The binder, a nanobody, covered a patch of Mycoplasmoides ribonuclease HII where an exposed strand lay beside a helix bearing both hydrophobic and charged side chains, with loops at the rim.

Target sequence: MKKTNSYYHYDRQNLKINEYVLGLDEVGRGCWAGNLIVCGVLVNGNYFNEKIKDSKLLSFCEREEIVNDINKNKITYFIKSLNPNEVDKYGPKLGSQILMTEIINEYGHLASKILIDYENLPNSKYKYQALIKGDCTSYAIAMASILAKQYRDKEMIILDKKYPNYGFKNHKGYGTKQHTNALKKYGPIMNVHRFSYKPIKLIKLFEE

Starting nanobody: EVQLVESGGGLVQAGGSLRLSCVASALTISSAAMAWYRQPPGNERDWVATIFYDDPDYADSVKGRFTVSRDNAKNTLYLQMNSLEPEDTATYYCWDYFFNIWGQGTLVTVSS

A model of the two together, with the target as the first chain:
């Protein structure tokens, strides 16, 4: 049976079936709250899942199903993160670069091809290809995106239970109207909100 | 690959103390919802403690005696067990809630 997933075919160009692709993606750079997550996936041509695509087109349940399939097939992946205070210390851009570089420098020797979603990594020990909208193109990047988004969505569900008036399960920490209204009414949450981000910083400045 | 490796188990006298460690690789524990479970001989796994962010929670049977913590620099989760009782005898497992990742376990035996 011919494999028809275009993401899979993109990654496998000029590779033997046993050769690995290391794909990286980040979730949460733009969020006002929660962790910044970078995932890496190390996958060869023996793993095929037709459902792997742009994570934004998948429901929570569909992503969970894919995560379960990845774990069942013992696919190698990596989950690195910065908490809100660490994001404040490094900034989201440098923070994402640090985590991606750590994964590549530690594991990149195992891959014939390294694909990342659009980012510049000056301290990378291994050659990589940065793809514009890589999570909509590359199989390994799409897998990394699905893992990162699912991990962070589960974080937001727990935060929503702990702080039920902020809407974390709905906005996932992003700067929505719901999030802004909650911040005005209840204030930012220490160790959850990223106090270096301008919207959070402005709320704190007007507190008495 | 994401792995959790427990250590620090052993034989200890009732009333004694023991500290378990769980070293994570390829997973940053500071962002995770981590837990300790235990499996007494011949029984089901029981929840012991959870930590999410820096907010711990404990089973009633261990509250006040056990403390969960983590060292983010060492990427290590700890369980400090004080005032141990024979009923605390079990294999202790660390666990990542979000992706259901288990360690191999470390045996704790509390003798009377």
């Amino acid at each position: 049976m011919k494999k028809t997933n275009s993401y899979y075919h993109y990654d496998r160009q000029n590779l033997k079936i046993n050769e690995y692709v290391l794909g990286l993606d980040e979730v949460g750079r733009g969020c006002w709250a929660g962790n910044l997550i970078v995932c890496g996936v190390l996958v060869n041509g023996n793993y095929f899942n037709e459902k792997i695509k742009d994570s934004k087109l998948l429901s929570f349940c569909e992503r969970e199903e894919i995560v379960n399939d990845i774990n069942k097939n013992k696919i190698t992946y990596f989950i690195k993160s910065l908490n809100p205070n660490e994001v404040d210390k490094y900034g989201p851009k440098l923070g994402s670069q640090i985590l991606m570089t750590e994964i590549i420098n530690e594991y990149g020797h195992l891959a014939s091809k390294i694909l990342i979603d659009y980012e510049n990594l000056p301290n990378s020990k291994y050659k990589y290809q940065a793809l514009i909208k890589g999570d909509c193109t590359s199989y390994a990047i799409a897998m990394a995106s699905i893992l990162a988004k699912q991990y962070r969505d589960k974080e937001m569900i727990i935060l929503d239970k702990k702080y039920p008036n902020y809407g974390f399960k709905n906005h996932k920490g992003y700067g929505t109207k719901q999030h802004t209204n909650a911040l005005k009414k209840y204030g930012p949450i220490m160790n959850v909100h990223r106090f270096s981000y301008k919207p959070i910083k402005l709320i704190k400045l007007f507190e008495e | 690959e994401v792995q959790l490796v427990e250590s620090g188990g052993g034989l200890v006298q009732a009333g004694g103390s023991l500290r378990l460690s769980c070293v994570a690789s390829a997973l940053t524990i500071s962002s995770a919802a981590m837990a300790w479970y235990r499996q007494p001989p011949g029984n089901e796994r029981d929840w012991v403690a959870t930590i999410f962010y820096d907010d711990p929670d404990y089973a009633d049977s261990v509250k006040g005696r056990f403390t969960v913590s983590r060292d983010n620099a060492k990427n290590t989760l700890y369980l400090q067990m004080n005032s141990l009782e024979p009923e605390d005898t079990a294999t202790y497992y660390c666990w990542d809630y979000f992706f259901n990742i288990w360690g191999q376990g470390t045996l704790v035996t509390v003798s009377s």

The binder's CDR1 ran along the target strand, Y77 to S81, while CDR2 and CDR3 covered the helix, L147 to K162. Numbering is sequential along each chain and follows no antibody scheme. All structures and binding outcomes here were computed, and none was measured. Each variant was built on the incumbent, the best design so far.

## Variant 1: L27F

With L27F, predicted binding dropped sharply. The binder's L27 had rested against target I79 and Y151, between strand and helix. The variant could not be placed reliably, perhaps because that gap suited leucine but not a broad, rigid ring.

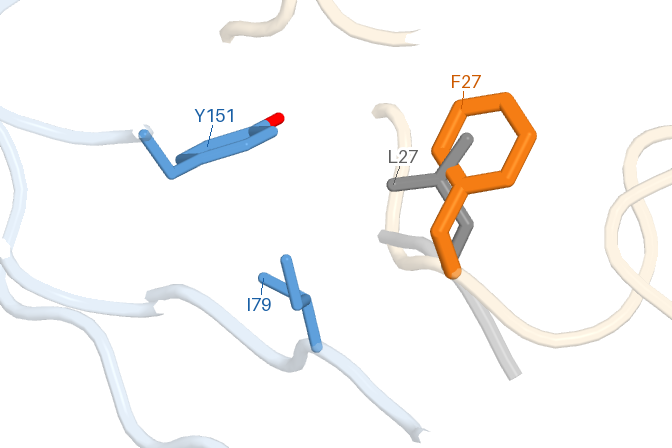
L27F beside target I79 and Y151, with the old side chain gray, the new one orange and target residues blue. Throughout, dashed lines are the polar contacts of just the one model drawn; some don't hold up in repeat predictions, and the text doesn't count them.

## Variant 2: D55N, F99Y

The binder bearing D55N and F99Y was predicted to engage the target far less tightly. D55 had formed a salt bridge with target K162, and F99 had filled a largely hydrophobic pocket of target V67, Y77, I79, L147, Q150 and Y151. No dependable complex emerged. Losing the charge or burying a hydroxyl could each have been responsible.

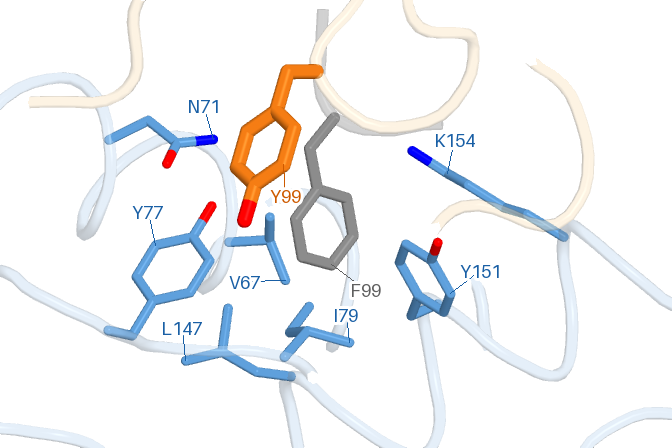
F99Y among target V67, Y77, I79, L147 and Y151.

## Variant 3: S30F

Against the incumbent, S30F likely lost on binding by a wide margin. The binder's S30 had only grazed target N83, and the variant's placement was uncertain. So light a contact did not explain the loss, though phenylalanine may have crowded this polar rim.

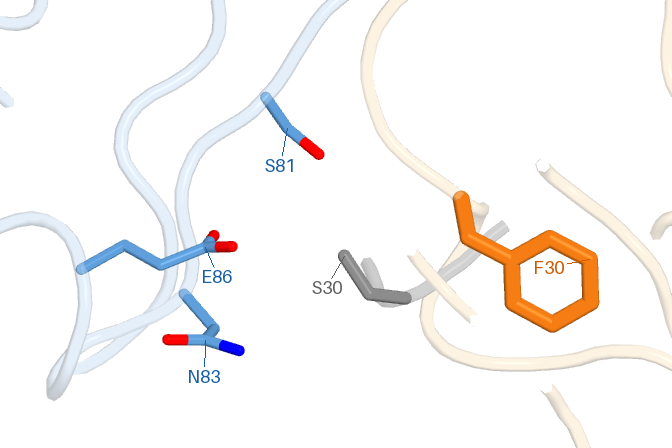
S30F, laid onto the earlier pose, near target S81, N83 and E86.

## Variant 4: F98A

The predicted effect of F98A was strongly unfavorable. The binder's F98 had lain across target Y151, K154, E155 and I158, its backbone hydrogen-bonded to K154. No trustworthy pose remained, presumably because a methyl group covered too little of the helix.

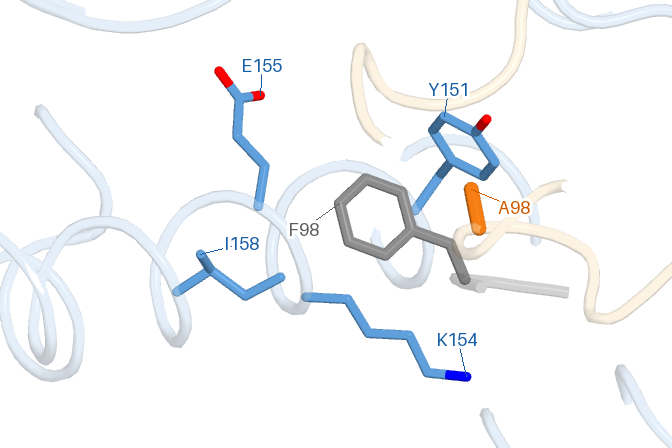
F98A, laid onto the earlier pose, facing target Y151, K154, E155 and I158.

## Variant 5: F52Y

The F52Y variant was modelled as associating much less readily. F52 had touched target E155, I158 and L159, whereas tyrosine kept only I158. The binder shifted, gaining contacts with target K74, N35 and K154 but pulling its A26 and L27 off the strand. The added hydroxyl apparently did not fit the original arrangement.

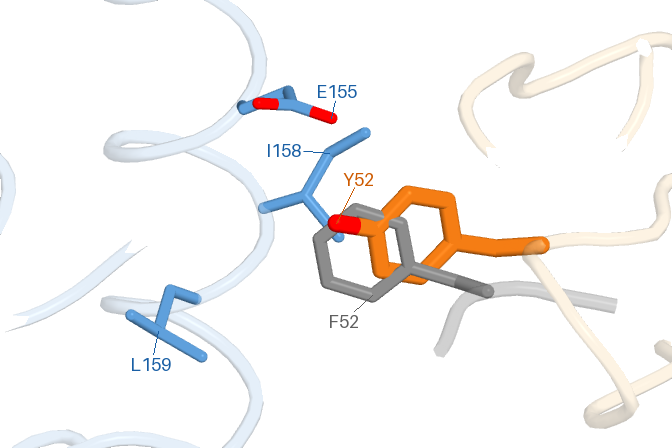
F52Y beside target E155, I158 and L159.

## Variant 6: D55Q, D96I

In the D55Q, D96I variant, the predicted interaction was greatly weakened. Glutamine still reached target K162 but could not form a salt bridge, and isoleucine gave up D96's hydrogen bond to target Y151. The binder's Y53 also lost its bond to target E155 and took the place of S31 against target N35. Neither mutation could be blamed alone.

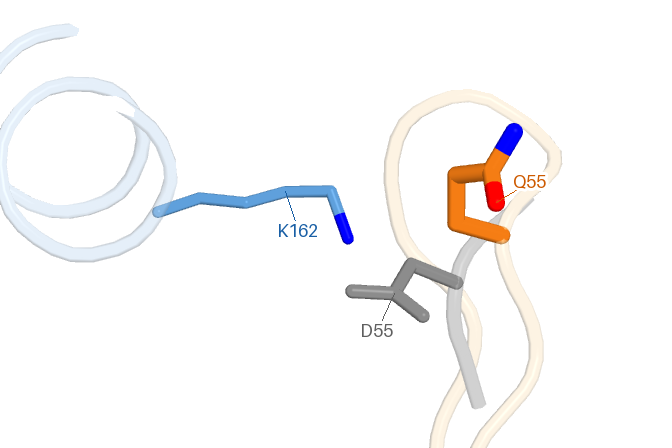
D55Q next to target K162.

## Variant 7: Y53W

With Y53W, binding fell steeply in the model. The binder's Y53 had hydrogen-bonded to target E155 and touched L159, N191 and V192. Tryptophan kept most of this, trading N191 for G34, while binder S31 lost target N35. The larger ring may have disturbed its neighbors, but these changes hardly explained so large a drop.

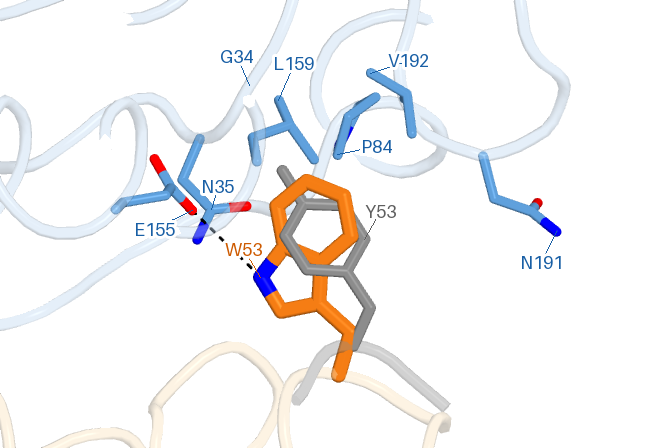
Y53W among target G34, N35, E155, L159, N191 and V192.

## Variant 8: Y53N

The binder bearing Y53N was expected to hold the target less tightly. Asparagine made a hydrogen bond to the backbone of target N191 but left E155, L159 and V192. That bond probably could not replace the surface the ring had covered.

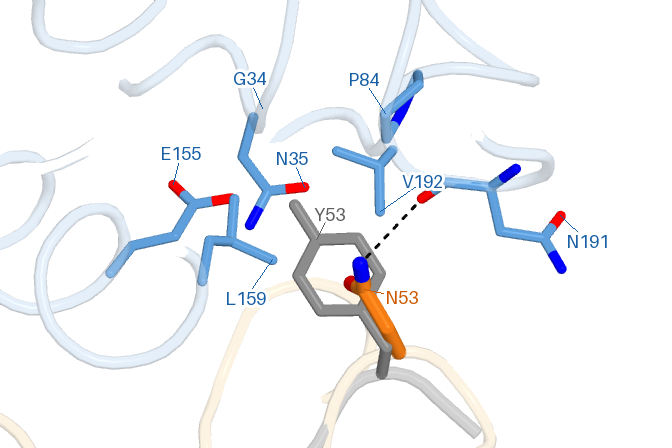
Y53N near target E155, L159, N191 and V192.

## Variant 9: S31Y, F98M

Against the incumbent, S31Y with F98M likely won on binding. The binder's S31 had hydrogen-bonded to target N35 and S81. Tyrosine instead reached N83, P84 and N191 and hydrogen-bonded to N85. Methionine, long and flexible, retained F98's contacts along the helix, including the backbone bond to target K154. The wider reach of Y31 was a plausible source of the gain, but neither mutation was tested alone.

Both were carried forward. In this new incumbent, binder S30 hydrogen-bonded to target N83 and the F99 backbone to target N71, while Y53 no longer met target E155.

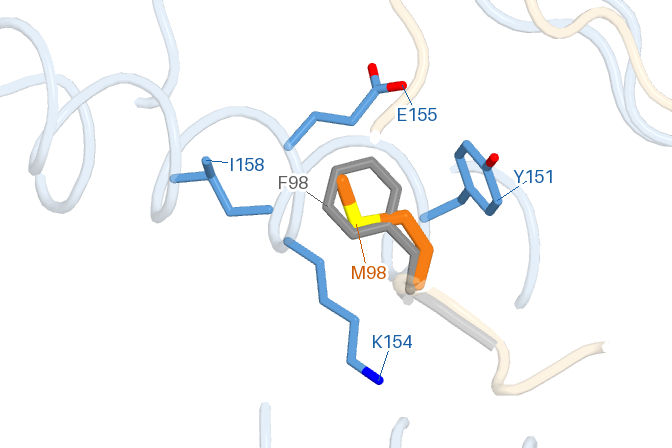
F98M against target Y151, K154, E155 and I158.

## Variant 10: F52L, F99W

Together, F52L and F99W were highly unfavorable for predicted binding. One shrank the binder side chain covering target E155, I158 and L159, and the other enlarged the one in the pocket. No convincing complex formed. Either lost coverage or an overfilled pocket could have been the cause.

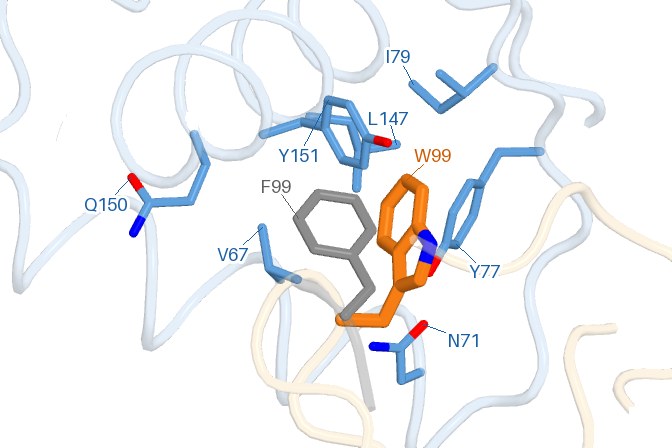
F99W among target V67, N71, Y77, I79, L147 and Y151.

## Variant 11: Y53F, F99L

The variant with Y53F and F99L was computed to associate far less readily. Leucine kept target N71, Y77, I79 and Y151 but lost V67, L147 and Q150, suggesting an underfilled pocket. Without its hydroxyl, the binder's ring at 53 moved from target N191 and V192 toward I158 and K162, and neighboring contacts rearranged. The two effects could not be separated.

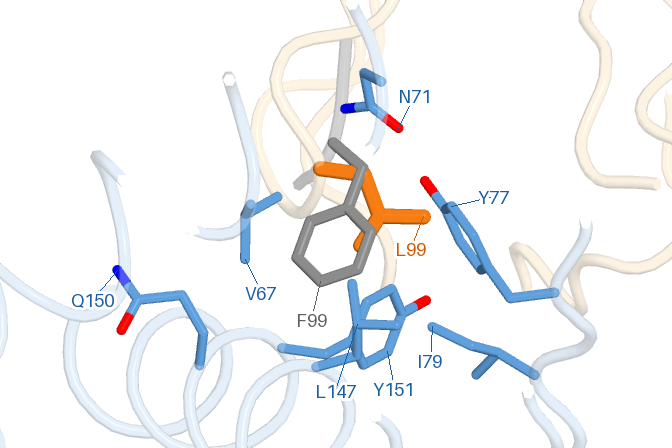
F99L among target V67, Y77, I79, L147, Q150 and Y151.

## Variant 12: M98Y

In the M98Y variant, the modelled interaction was much weaker. The binder's M98 had spanned target Y151, K154, E155 and I158, but tyrosine gave no reliable pose. Since phenylalanine had fitted here earlier, the hydroxyl, or a poor match with binder Y31, seemed a likelier cause than the ring itself.

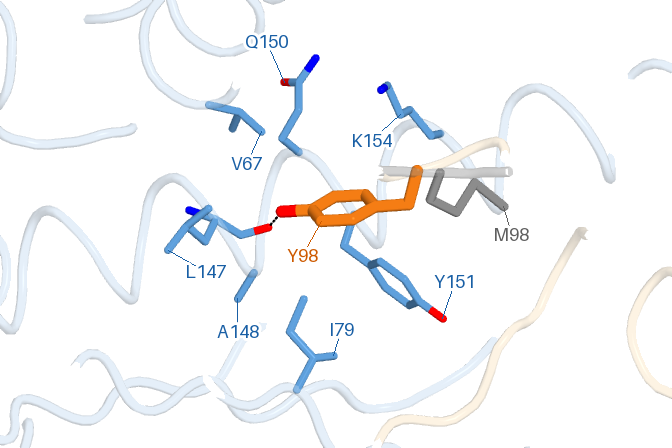
M98Y near target L147, Q150, Y151 and K154.

## Variant 13: T28R, S30Y

With T28R and S30Y, predicted binding dropped a long way. The binder's T28 had paired backbones with target I79, touched K80 and hydrogen-bonded to S81, while S30 had bonded to N83. R28 merely brushed target I79 and Y30 target Y151, and binder A26 and L27 also left the strand. One or both bulky residues probably kept CDR1 from lying close enough to pair.

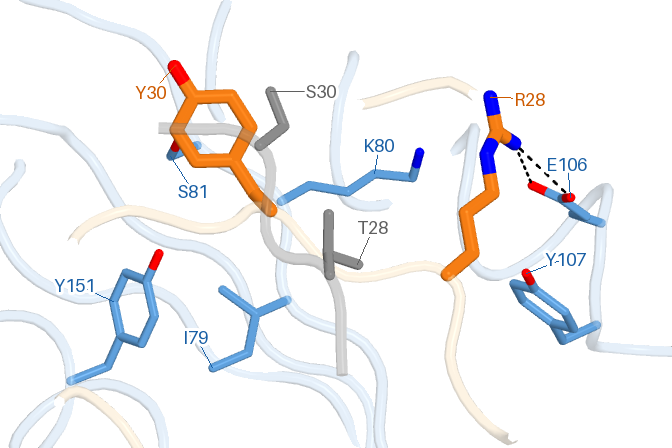
T28R and S30Y, with the old binder laid onto the new pose, near target I79, K80, S81 and Y151.

## Variant 14: A33N, D96H

The binder bearing A33N and D96H was predicted to bind much less tightly. N33 made fuller contact with target I158 than alanine had, and H96 kept the hydrogen bond to target Y151 while also leaning against it. However, binder F52 lost target E155, and the backbones of M98 and F99 lost their bonds to target K154 and N71. The larger residues may have displaced the surrounding loops.

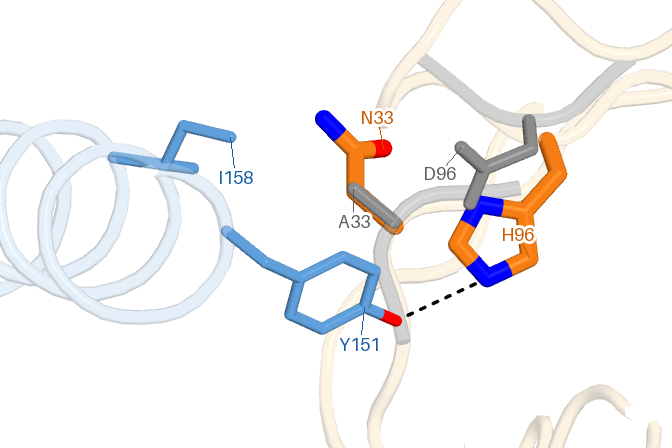
D96H and A33N beside target Y151 and I158.

## Variant 15: Y97P

Against the incumbent, Y97P likely came out ahead on binding, and it was carried forward. The binder's Y97 had touched target I158, whereas proline made no lasting contact, so contacts did not explain the gain. Proline restricts the backbone and may have held CDR3 in a shape that presented M98 and F99 well.

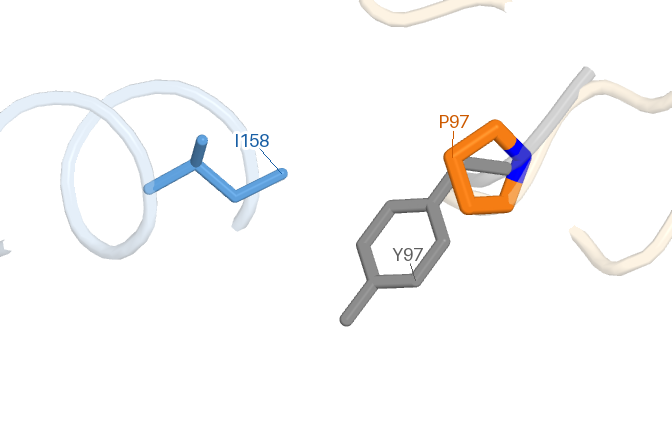
Y97P near target I158.

## Variant 16: Y53D

The computed effect of Y53D was severely unfavorable. The binder's Y53 had covered target L159, N191 and V192, while aspartate only skimmed K162, M190, N191 and V192. Binder S30 and Y31 lost their hydrogen bonds to target N83 and N85, despite new helix contacts from A33 and F52. A short, charged side chain seemed ill suited to this partly hydrophobic corner.

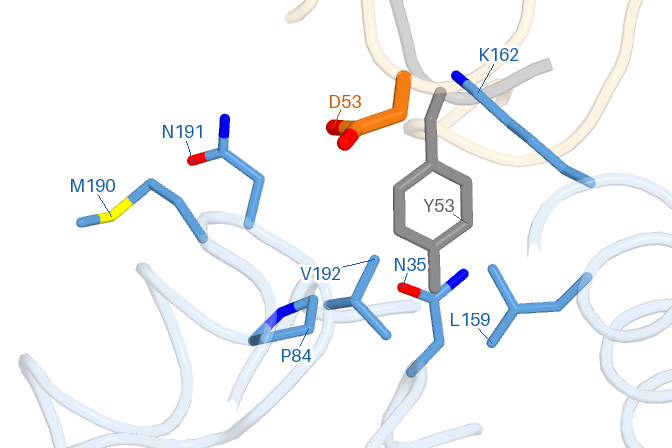
Y53D near target L159, K162, M190, N191 and V192.

## What the predictions favored

The best design carried S31Y, Y97P and F98M. Its interface was modelled with confidence, and it was predicted to bind better than the starting nanobody.

Final nanobody: EVQLVESGGGLVQAGGSLRLSCVASALTISYAAMAWYRQPPGNERDWVATIFYDDPDYADSVKGRFTVSRDNAKNTLYLQMNSLEPEDTATYYCWDPMFNIWGQGTLVTVSS

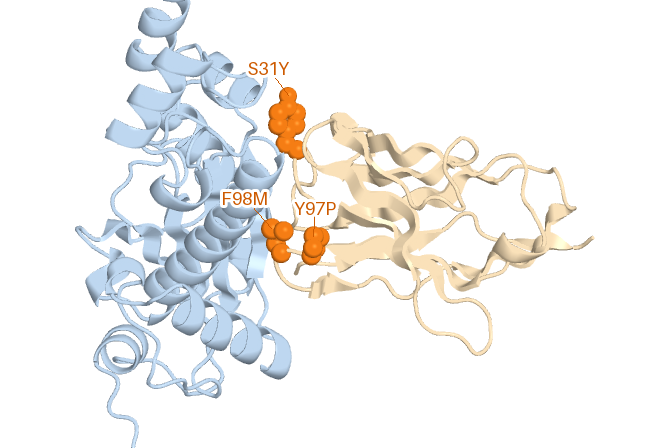
The final complex, with the target pale blue, the binder pale orange and the mutated side chains as orange spheres.

Along the target strand, the predictions favored backbone pairing by binder V2, A26 and T28, with leucine at 27 and small polar residues at 28 and 30. Tyrosine at 31, introduced together with methionine at 98, reached the rim around target P84 and N85.

On the helix, they favored phenylalanine at binder position 99 to fill the pocket, a long nonpolar side chain at 98, phenylalanine at 52 over target I158 and L159, and tyrosine at 53 toward target V192. Proline was preferred to tyrosine at 97. Aspartates at 55 and 96 served target K162 and Y151, although these, like F99, were only ever replaced alongside another mutation.

The changes to avoid, by these predictions, were extra bulk at 27 or 30, tyrosine at 52 or 98, alanine at 98, and larger or shorter side chains at 53. New contacts did not make up for loosening the backbone hydrogen bonds of CDR1 and CDR3.